# Editing a minibinder against an archaeal metal-dependent transcriptional regulator

Our target was a metal-dependent transcriptional regulator from a Thermoproteota archaeon, possibly just one domain of it.

Target sequence: MITRAMEDYLETIYWLSKEKGSAKVSDISQTMGVRLPSVSEMMKRLKDKGLVEYEPYGEVTLTEKGREVAMRIAARHELLASFFMALGVEKKIALEDACKVEHDLHPDTLKRLRTFIKFVAERSMFSKFSEYVSEEEEG

Starting binder: DDDDDSNSIDTILYLKLLLDEYATAVVDDDDDDDDAKKRRKELGEKAKSKAEEALKKSGNGEVKETAQATIDFVEFFQ

In silico complex, binder last:
Amino acid sequence: MITRAMEDYLETIYWLSKEKGSAKVSDISQTMGVRLPSVSEMMKRLKDKGLVEYEPYGEVTLTEKGREVAMRIAARHELLASFFMALGVEKKIALEDACKVEHDLHPDTLKRLRTFIKFVAERSMFSKFSEYVSEEEEG
Amino acid sequence: DDDDDSNSIDTILYLKLLLDEYATAVVDDDDDDDDAKKRRKELGEKAKSKAEEALKKSGNGEVKETAQATIDFVEFFQ
């Protein structure tokens, strides 16, 4: 079972690995605002689940399974941000809001939202909604 | 007329939706379940096929970026 906290760490490790080539415990601590001992404890838990490779005071790397999980979370973030932009939200705000809600949105709500997005996109109606918003703002 | 940039929003969202469905199946489905393996393969092929179609037909840079990222993501797990 992977908790929301574990997902946050996996996504952080993923982005740090892409940006810097590695994910150091100190970088994770700084990025997430969490004390080093708590980061180290979580790395042990993730290692026990086969999601990372980690030695104390060393660098953290994602296993194949850990990378699969991290990439799924990143895909969810991208979908949510794109949905907010499709509603007419400015890109910077959409990215910030996607980050805020991806961890707090109840799984059932997210499931229903995905179904709605699929329904609308398959019918090419996001473009029509964009036109509607523009017309309403004009008058 | 399939090169209509007015539908770029829908295309981008549909690609990202397909990728999210695929990524969820990769993580959540049982590797030993043959029906789950078939579903993951079908989802991956669907996402990749839609992305390849979008690369051919769209002149929109963001659509092309999204489509290429979708292909790369699926090919990582294949």

Every structure and binding effect here was predicted by computer, and none was measured in an experiment.

## 1. D10S

Honestly, D10S looked like a step backward in predicted binding. The binder's D10 had hydrogen-bonded to the backbone of target M125, F126 and S127, and to the S127 side chain. Serine only grazed target S124 and F126, probably too short to replace a carboxylate there. We kept the starting design as our baseline.

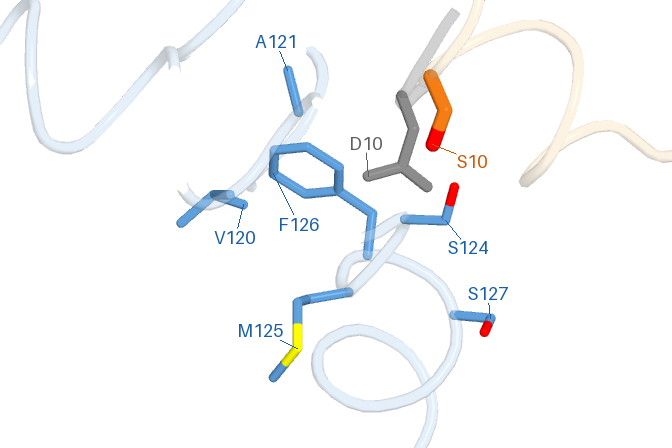
D10S is shown beside target S124 through S127, with the old side chain gray, the new one orange and target residues blue. Here and below, any dashes link polar atoms that lie close in one sampled model; some don't hold up in repeat predictions, and the text doesn't count them.

## 2. D10Y, L17I, F73K

With D10Y, L17I and F73K, the binder was predicted to bind far less readily. These edits replaced D10's hydrogen-bonding group, L17 against target L79 and K118, and F73 against target M71. No reliable pose emerged, so we couldn't inspect new contacts or assign blame. The baseline stood.

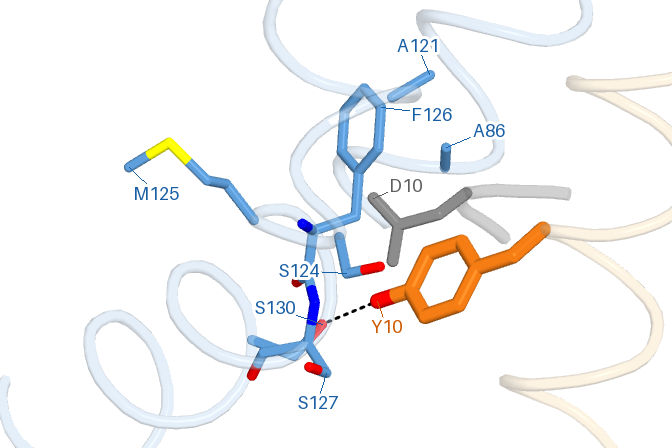
D10Y appears with target A121, S124, F126 and S127.

## 3. L17V, A23K, F77L

When we made L17V, A23K and F77L, predicted binding went down. V17 still lay against target L79 and K118, adding I117, and K23 kept alanine's contact with target R72. But L77 lost the hold F77 had on target E68 and M71. That missing ring was a plausible culprit, though untested alone. We kept none of these.

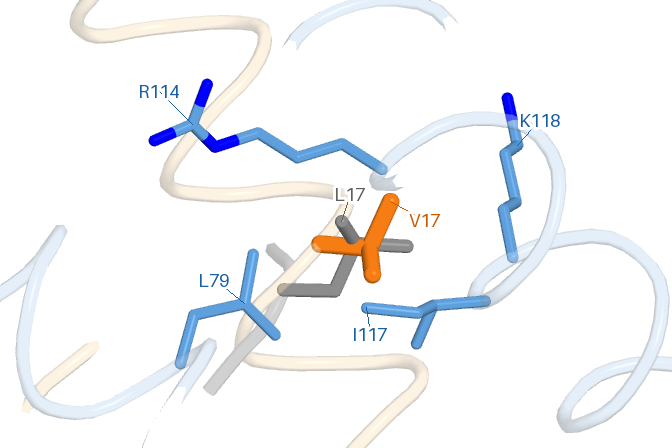
L17V is drawn among target L79, R114, I117 and K118.

## 4. L13V

The L13V variant, modelled with the target, was seemingly a far stronger binder. In binder helix 2, leucine had touched target S82, F83 and F126. Valine traded F83 for A121, while binder K16 lost its hydrogen bond to target S82. The contacts hardly explained so large a gain, but perhaps a smaller side chain let the helix seat better. This became the baseline.

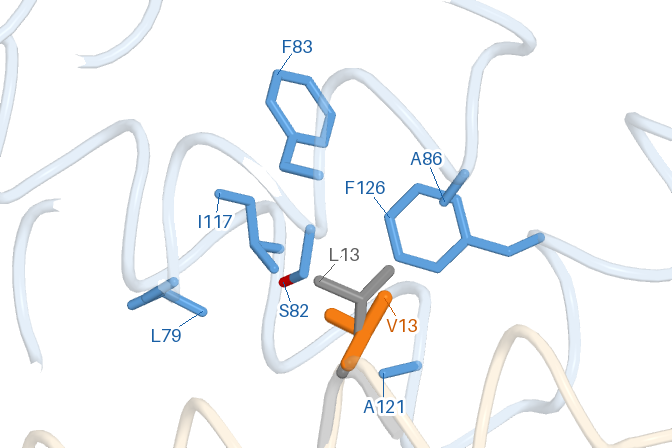
L13V is seen with target S82, F83, A121 and F126.

## 5. Y14R, L17E, L19F

After Y14R, L17E and L19F, the binder was expected to hold on far more loosely than the baseline. R14 only brushed target E122, where tyrosine had packed. E17 kept target K118 but lost L79, and although F19 settled against target A75, the pose shifted. A carboxylate may have been a poor neighbor for L79's hydrocarbon. The baseline stayed.

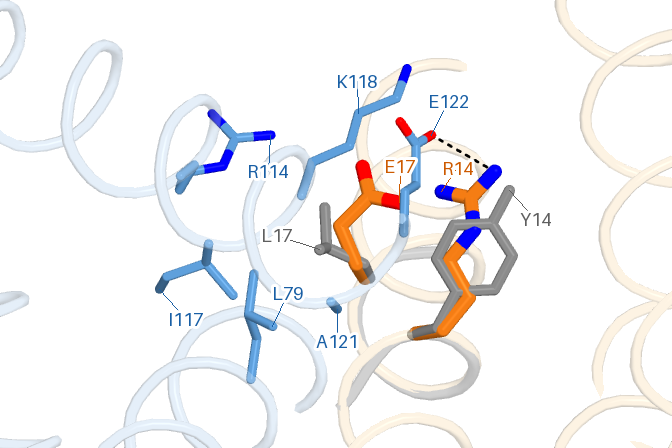
L17E and Y14R are shown near target L79, K118, A121 and E122.

## 6. L17Y, T24E, F76W

Once L17Y, T24E and F76W were in place, the binder was predicted to bind more tightly. Y17 kept leucine's contacts with target L79 and K118 and reached R114. T24 had scarcely met the target, whereas E24 formed a salt bridge with R114. In binder helix 4, W76 covered target R67 and M71, as phenylalanine had.

Binder D20 also gained a hydrogen bond to the backbone of target R76. We couldn't divide the credit, and all three edits entered the baseline.

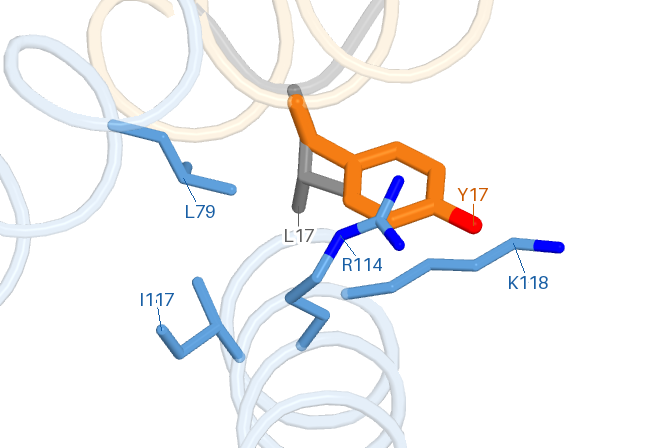
L17Y appears alongside target L79, R114, I117 and K118.

## 7. N7Q, V13Y, Y17N

Honestly, the N7Q, V13Y and Y17N mutant looked like a big step backward in the prediction. It had no trustworthy pose. N7 had been peripheral, but V13 had nestled against target S82, A121 and F126, and Y17 had covered L79. Crowding at 13 or lost packing at 17 could have been responsible. We stayed with the baseline.

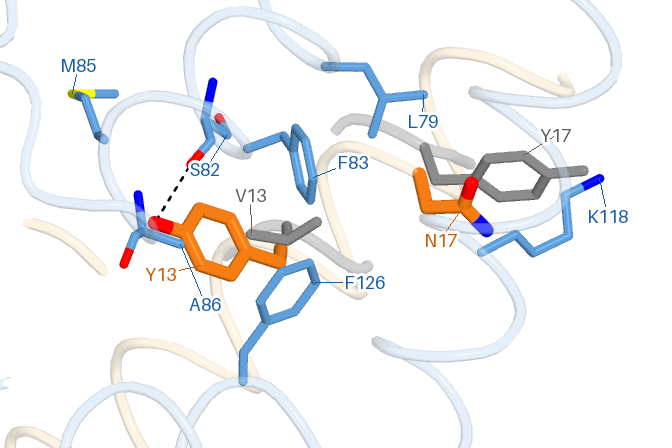
V13Y and Y17N are drawn with target L79, S82, K118 and F126.

## 8. K16V, V26I, F77Y

Carrying K16V, V26I and F77Y, the binder was expected to bind less readily. V16 still touched target E78 and L79, but gave up lysine's contact with S82 and its salt bridge to E78. I26 stayed on target E68, and Y77 on E68 and M71. Leaving E78 without that charged partner may have hurt. These edits were dropped.

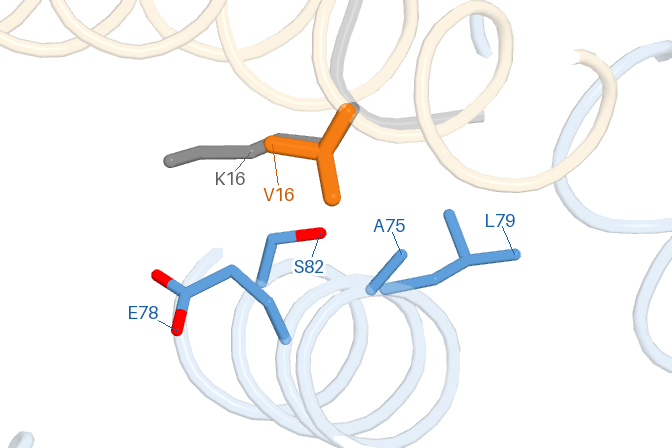
K16V is shown with target A75, E78, L79 and S82.

## 9. V13Y, Y17R, E21W

When we made V13Y, Y17R and E21W, computed binding fell steeply. E21 had only skimmed target R114, while V13 and Y17 had been well packed, and again no dependable pose came back. Notice that both candidates with tyrosine at 13 lost their pose. That suggested limited room there, although both also replaced Y17. The baseline held.

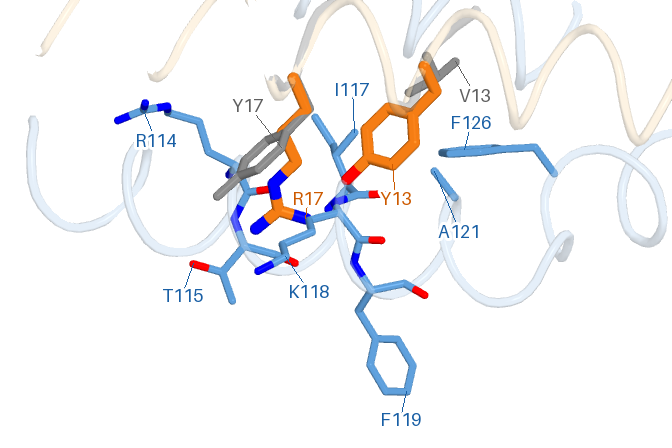
V13Y and Y17R, laid onto the earlier design's pose, appear with target R114, K118, A121 and F126.

## 10. S6K, K16L, L19K

Modelled in the complex, the S6K, K16L and L19K variant was seemingly a stronger binder. K6 lost serine's backbone hydrogen bond to target S127. L16 lay against target E78 and L79, without lysine's salt bridge. But K19, where leucine had hardly reached target A75, now packed there and paired with E78.

So the bridge moved one helical turn, which may explain why removing K16 was tolerated here and not in candidate 8. Binder D20 also gained a salt bridge with target R76. This became the baseline.

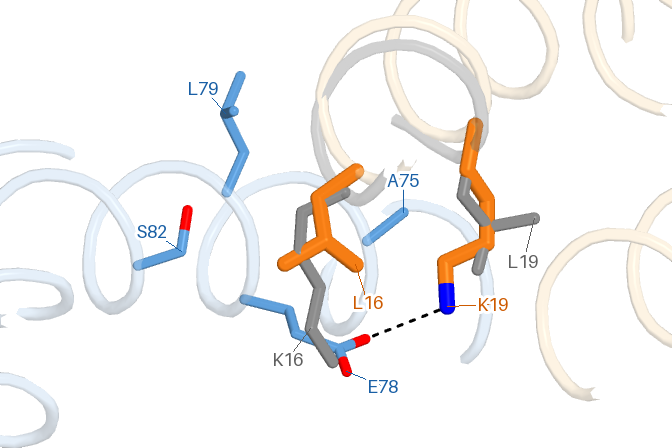
K16L and L19K are seen beside target A75, E78, L79 and S82.

## 11. I9P, T11I, Y17L

After I9P, T11I and Y17L, the modelled binder held on more loosely than the baseline. P9 barely reached target A86, where isoleucine had packed, and proline can disturb a helix. Position 11 had no stable target contact either way. L17 kept target L79 and K118 but exchanged R114 for I117. Either 9 or 17 could have mattered, and we kept the baseline.

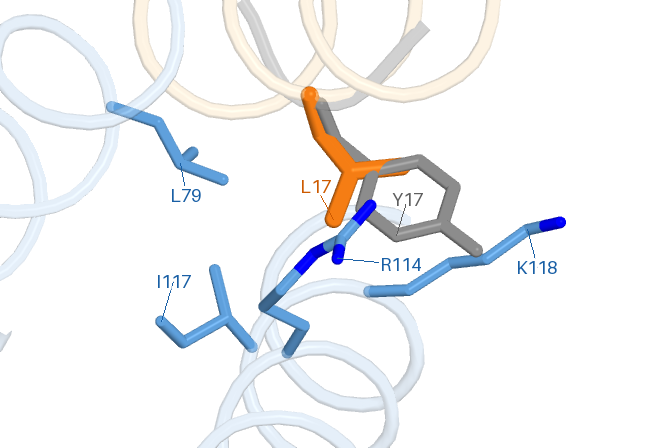
Y17L is drawn against target L79, R114, I117 and K118.

## 12. W76R

Once W76R was made, predicted binding was looser. The binder's tryptophan had spread across target R67, E68 and M71. Arginine kept M71 and made a salt bridge with target E64, but brought positive charge close to R67. Apparently the bridge didn't make up for that repulsion and the lost ring. W76 stayed.

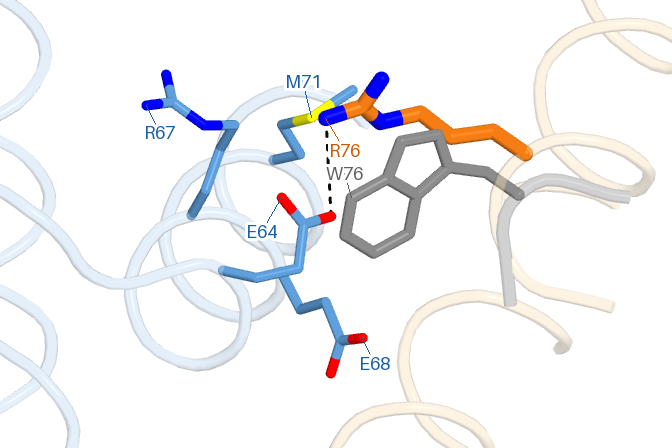
W76R appears with target E64, R67, E68 and M71.

## 13. I9Y, D20E, E24D

Honestly, I9Y, D20E and E24D together looked like a setback for predicted binding. Y9 added target M85 to its contact with A86. E20 kept the salt bridge to target R114 but lost both the bridge and the backbone hydrogen bond to R76. D24 also kept R114, trading R76 for R72. The charges were unchanged, so side-chain reach probably mattered. The baseline remained.

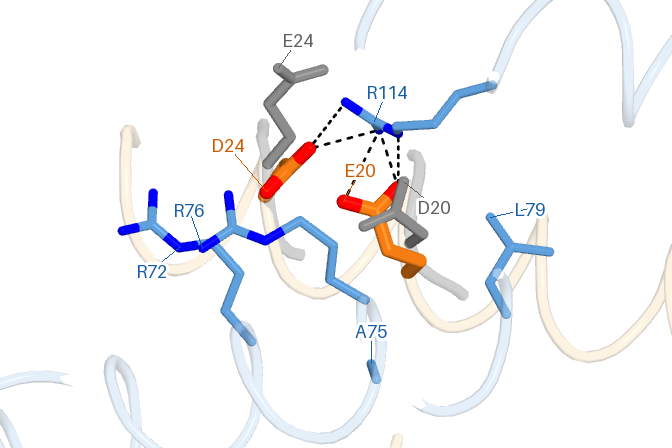
D20E and E24D are shown among target R72, R76, L79 and R114.

## 14. I9Q, D10L, Y14R

With I9Q, D10L and Y14R, the binder was computed to bind much less readily. Q9 gained a hydrogen bond to the backbone of target S82, and R14 left target E122 to hydrogen-bond with A121 and S124. L10 kept aspartate's packing but lost every hydrogen bond to target M125 through S127. That seemed the likeliest cost, given candidate 1. We retained none of them.

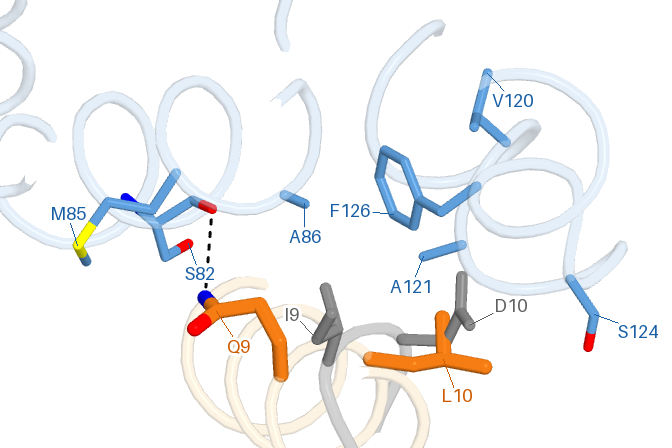
D10L and I9Q are drawn with target S82, A86, S124 and F126.

## 15. E24K

When we made E24K, predicted binding dropped. The binder's glutamate had bridged target R76 and R114. Lysine put positive charge beside R114 instead, and binder D20 lost its bridge to R76. Binder E21 picked up R114, but that apparently couldn't offset the charge reversal. E24 stayed.

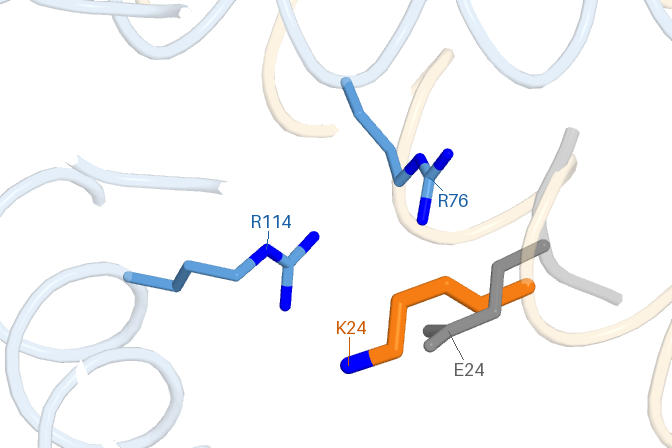
E24K appears beside target R76 and R114.

## 16. D10N, L16M, D20E

The modelled D10N, L16M and D20E variant was seemingly a weaker binder. N10 kept hydrogen bonds to target F126 and S127 but lost the one to M125. M16 added target S82 to leucine's contacts. E20 again gave up its polar links to target R76, and binder E24 lost its bridge to R114. Either aspartate replacement could have been costly, and the baseline stood.

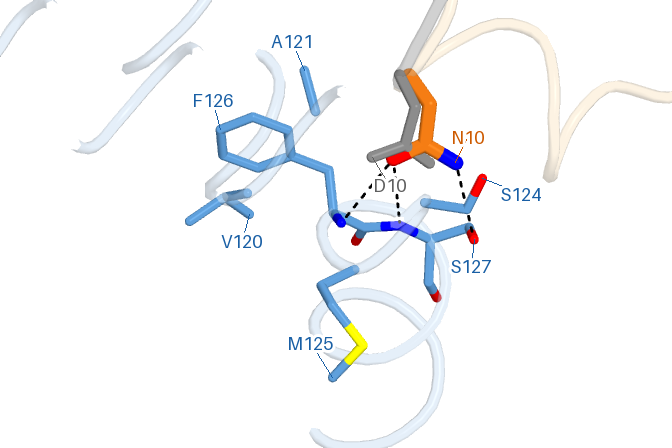
D10N is shown with target S124, M125, F126 and S127.

## What this target wanted

The best design was candidate 10, carrying S6K, L13V, K16L, Y17L's reverse, L17Y, along with L19K, T24E and F76W. It was predicted to bind far better than the start, with a confidently modelled interface.

Final binder: DDDDDKNSIDTIVYLLYLKDEYAEAVVDDDDDDDDAKKRRKELGEKAKSKAEEALKKSGNGEVKETAQATIDFVEWFQ

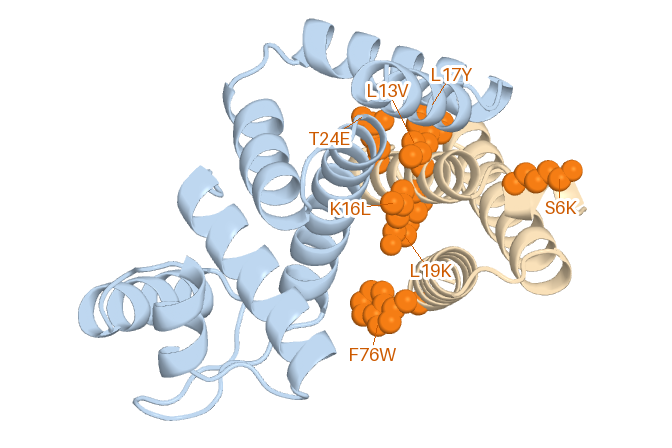
The final complex has the target pale blue, the binder pale orange and the side chains that differ from the start as orange spheres.

Along binder helix 2, the predictions favored aspartate at 10, hydrogen-bonding to the backbone of target M125 through S127, and a small hydrophobic valine at 13 against S82, A121 and F126. They favored acids facing target R76 and R114, aspartate at 20 and glutamate at 24. With evidence only from combined edits, they also favored Y17 over target L79, and L16 with K19 supplying the partner for target E78.

In binder helix 4, the favored design laid aromatic rings at 73, 76 and 77 around target M71, with tryptophan preferred to arginine at 76.

The predictions argued against replacing D10, or putting positive charge at 24 or 76, next to target arginines. More tentatively, they disfavored a bulky ring at 13, lengthening D20, and leaving target E78 without a salt bridge.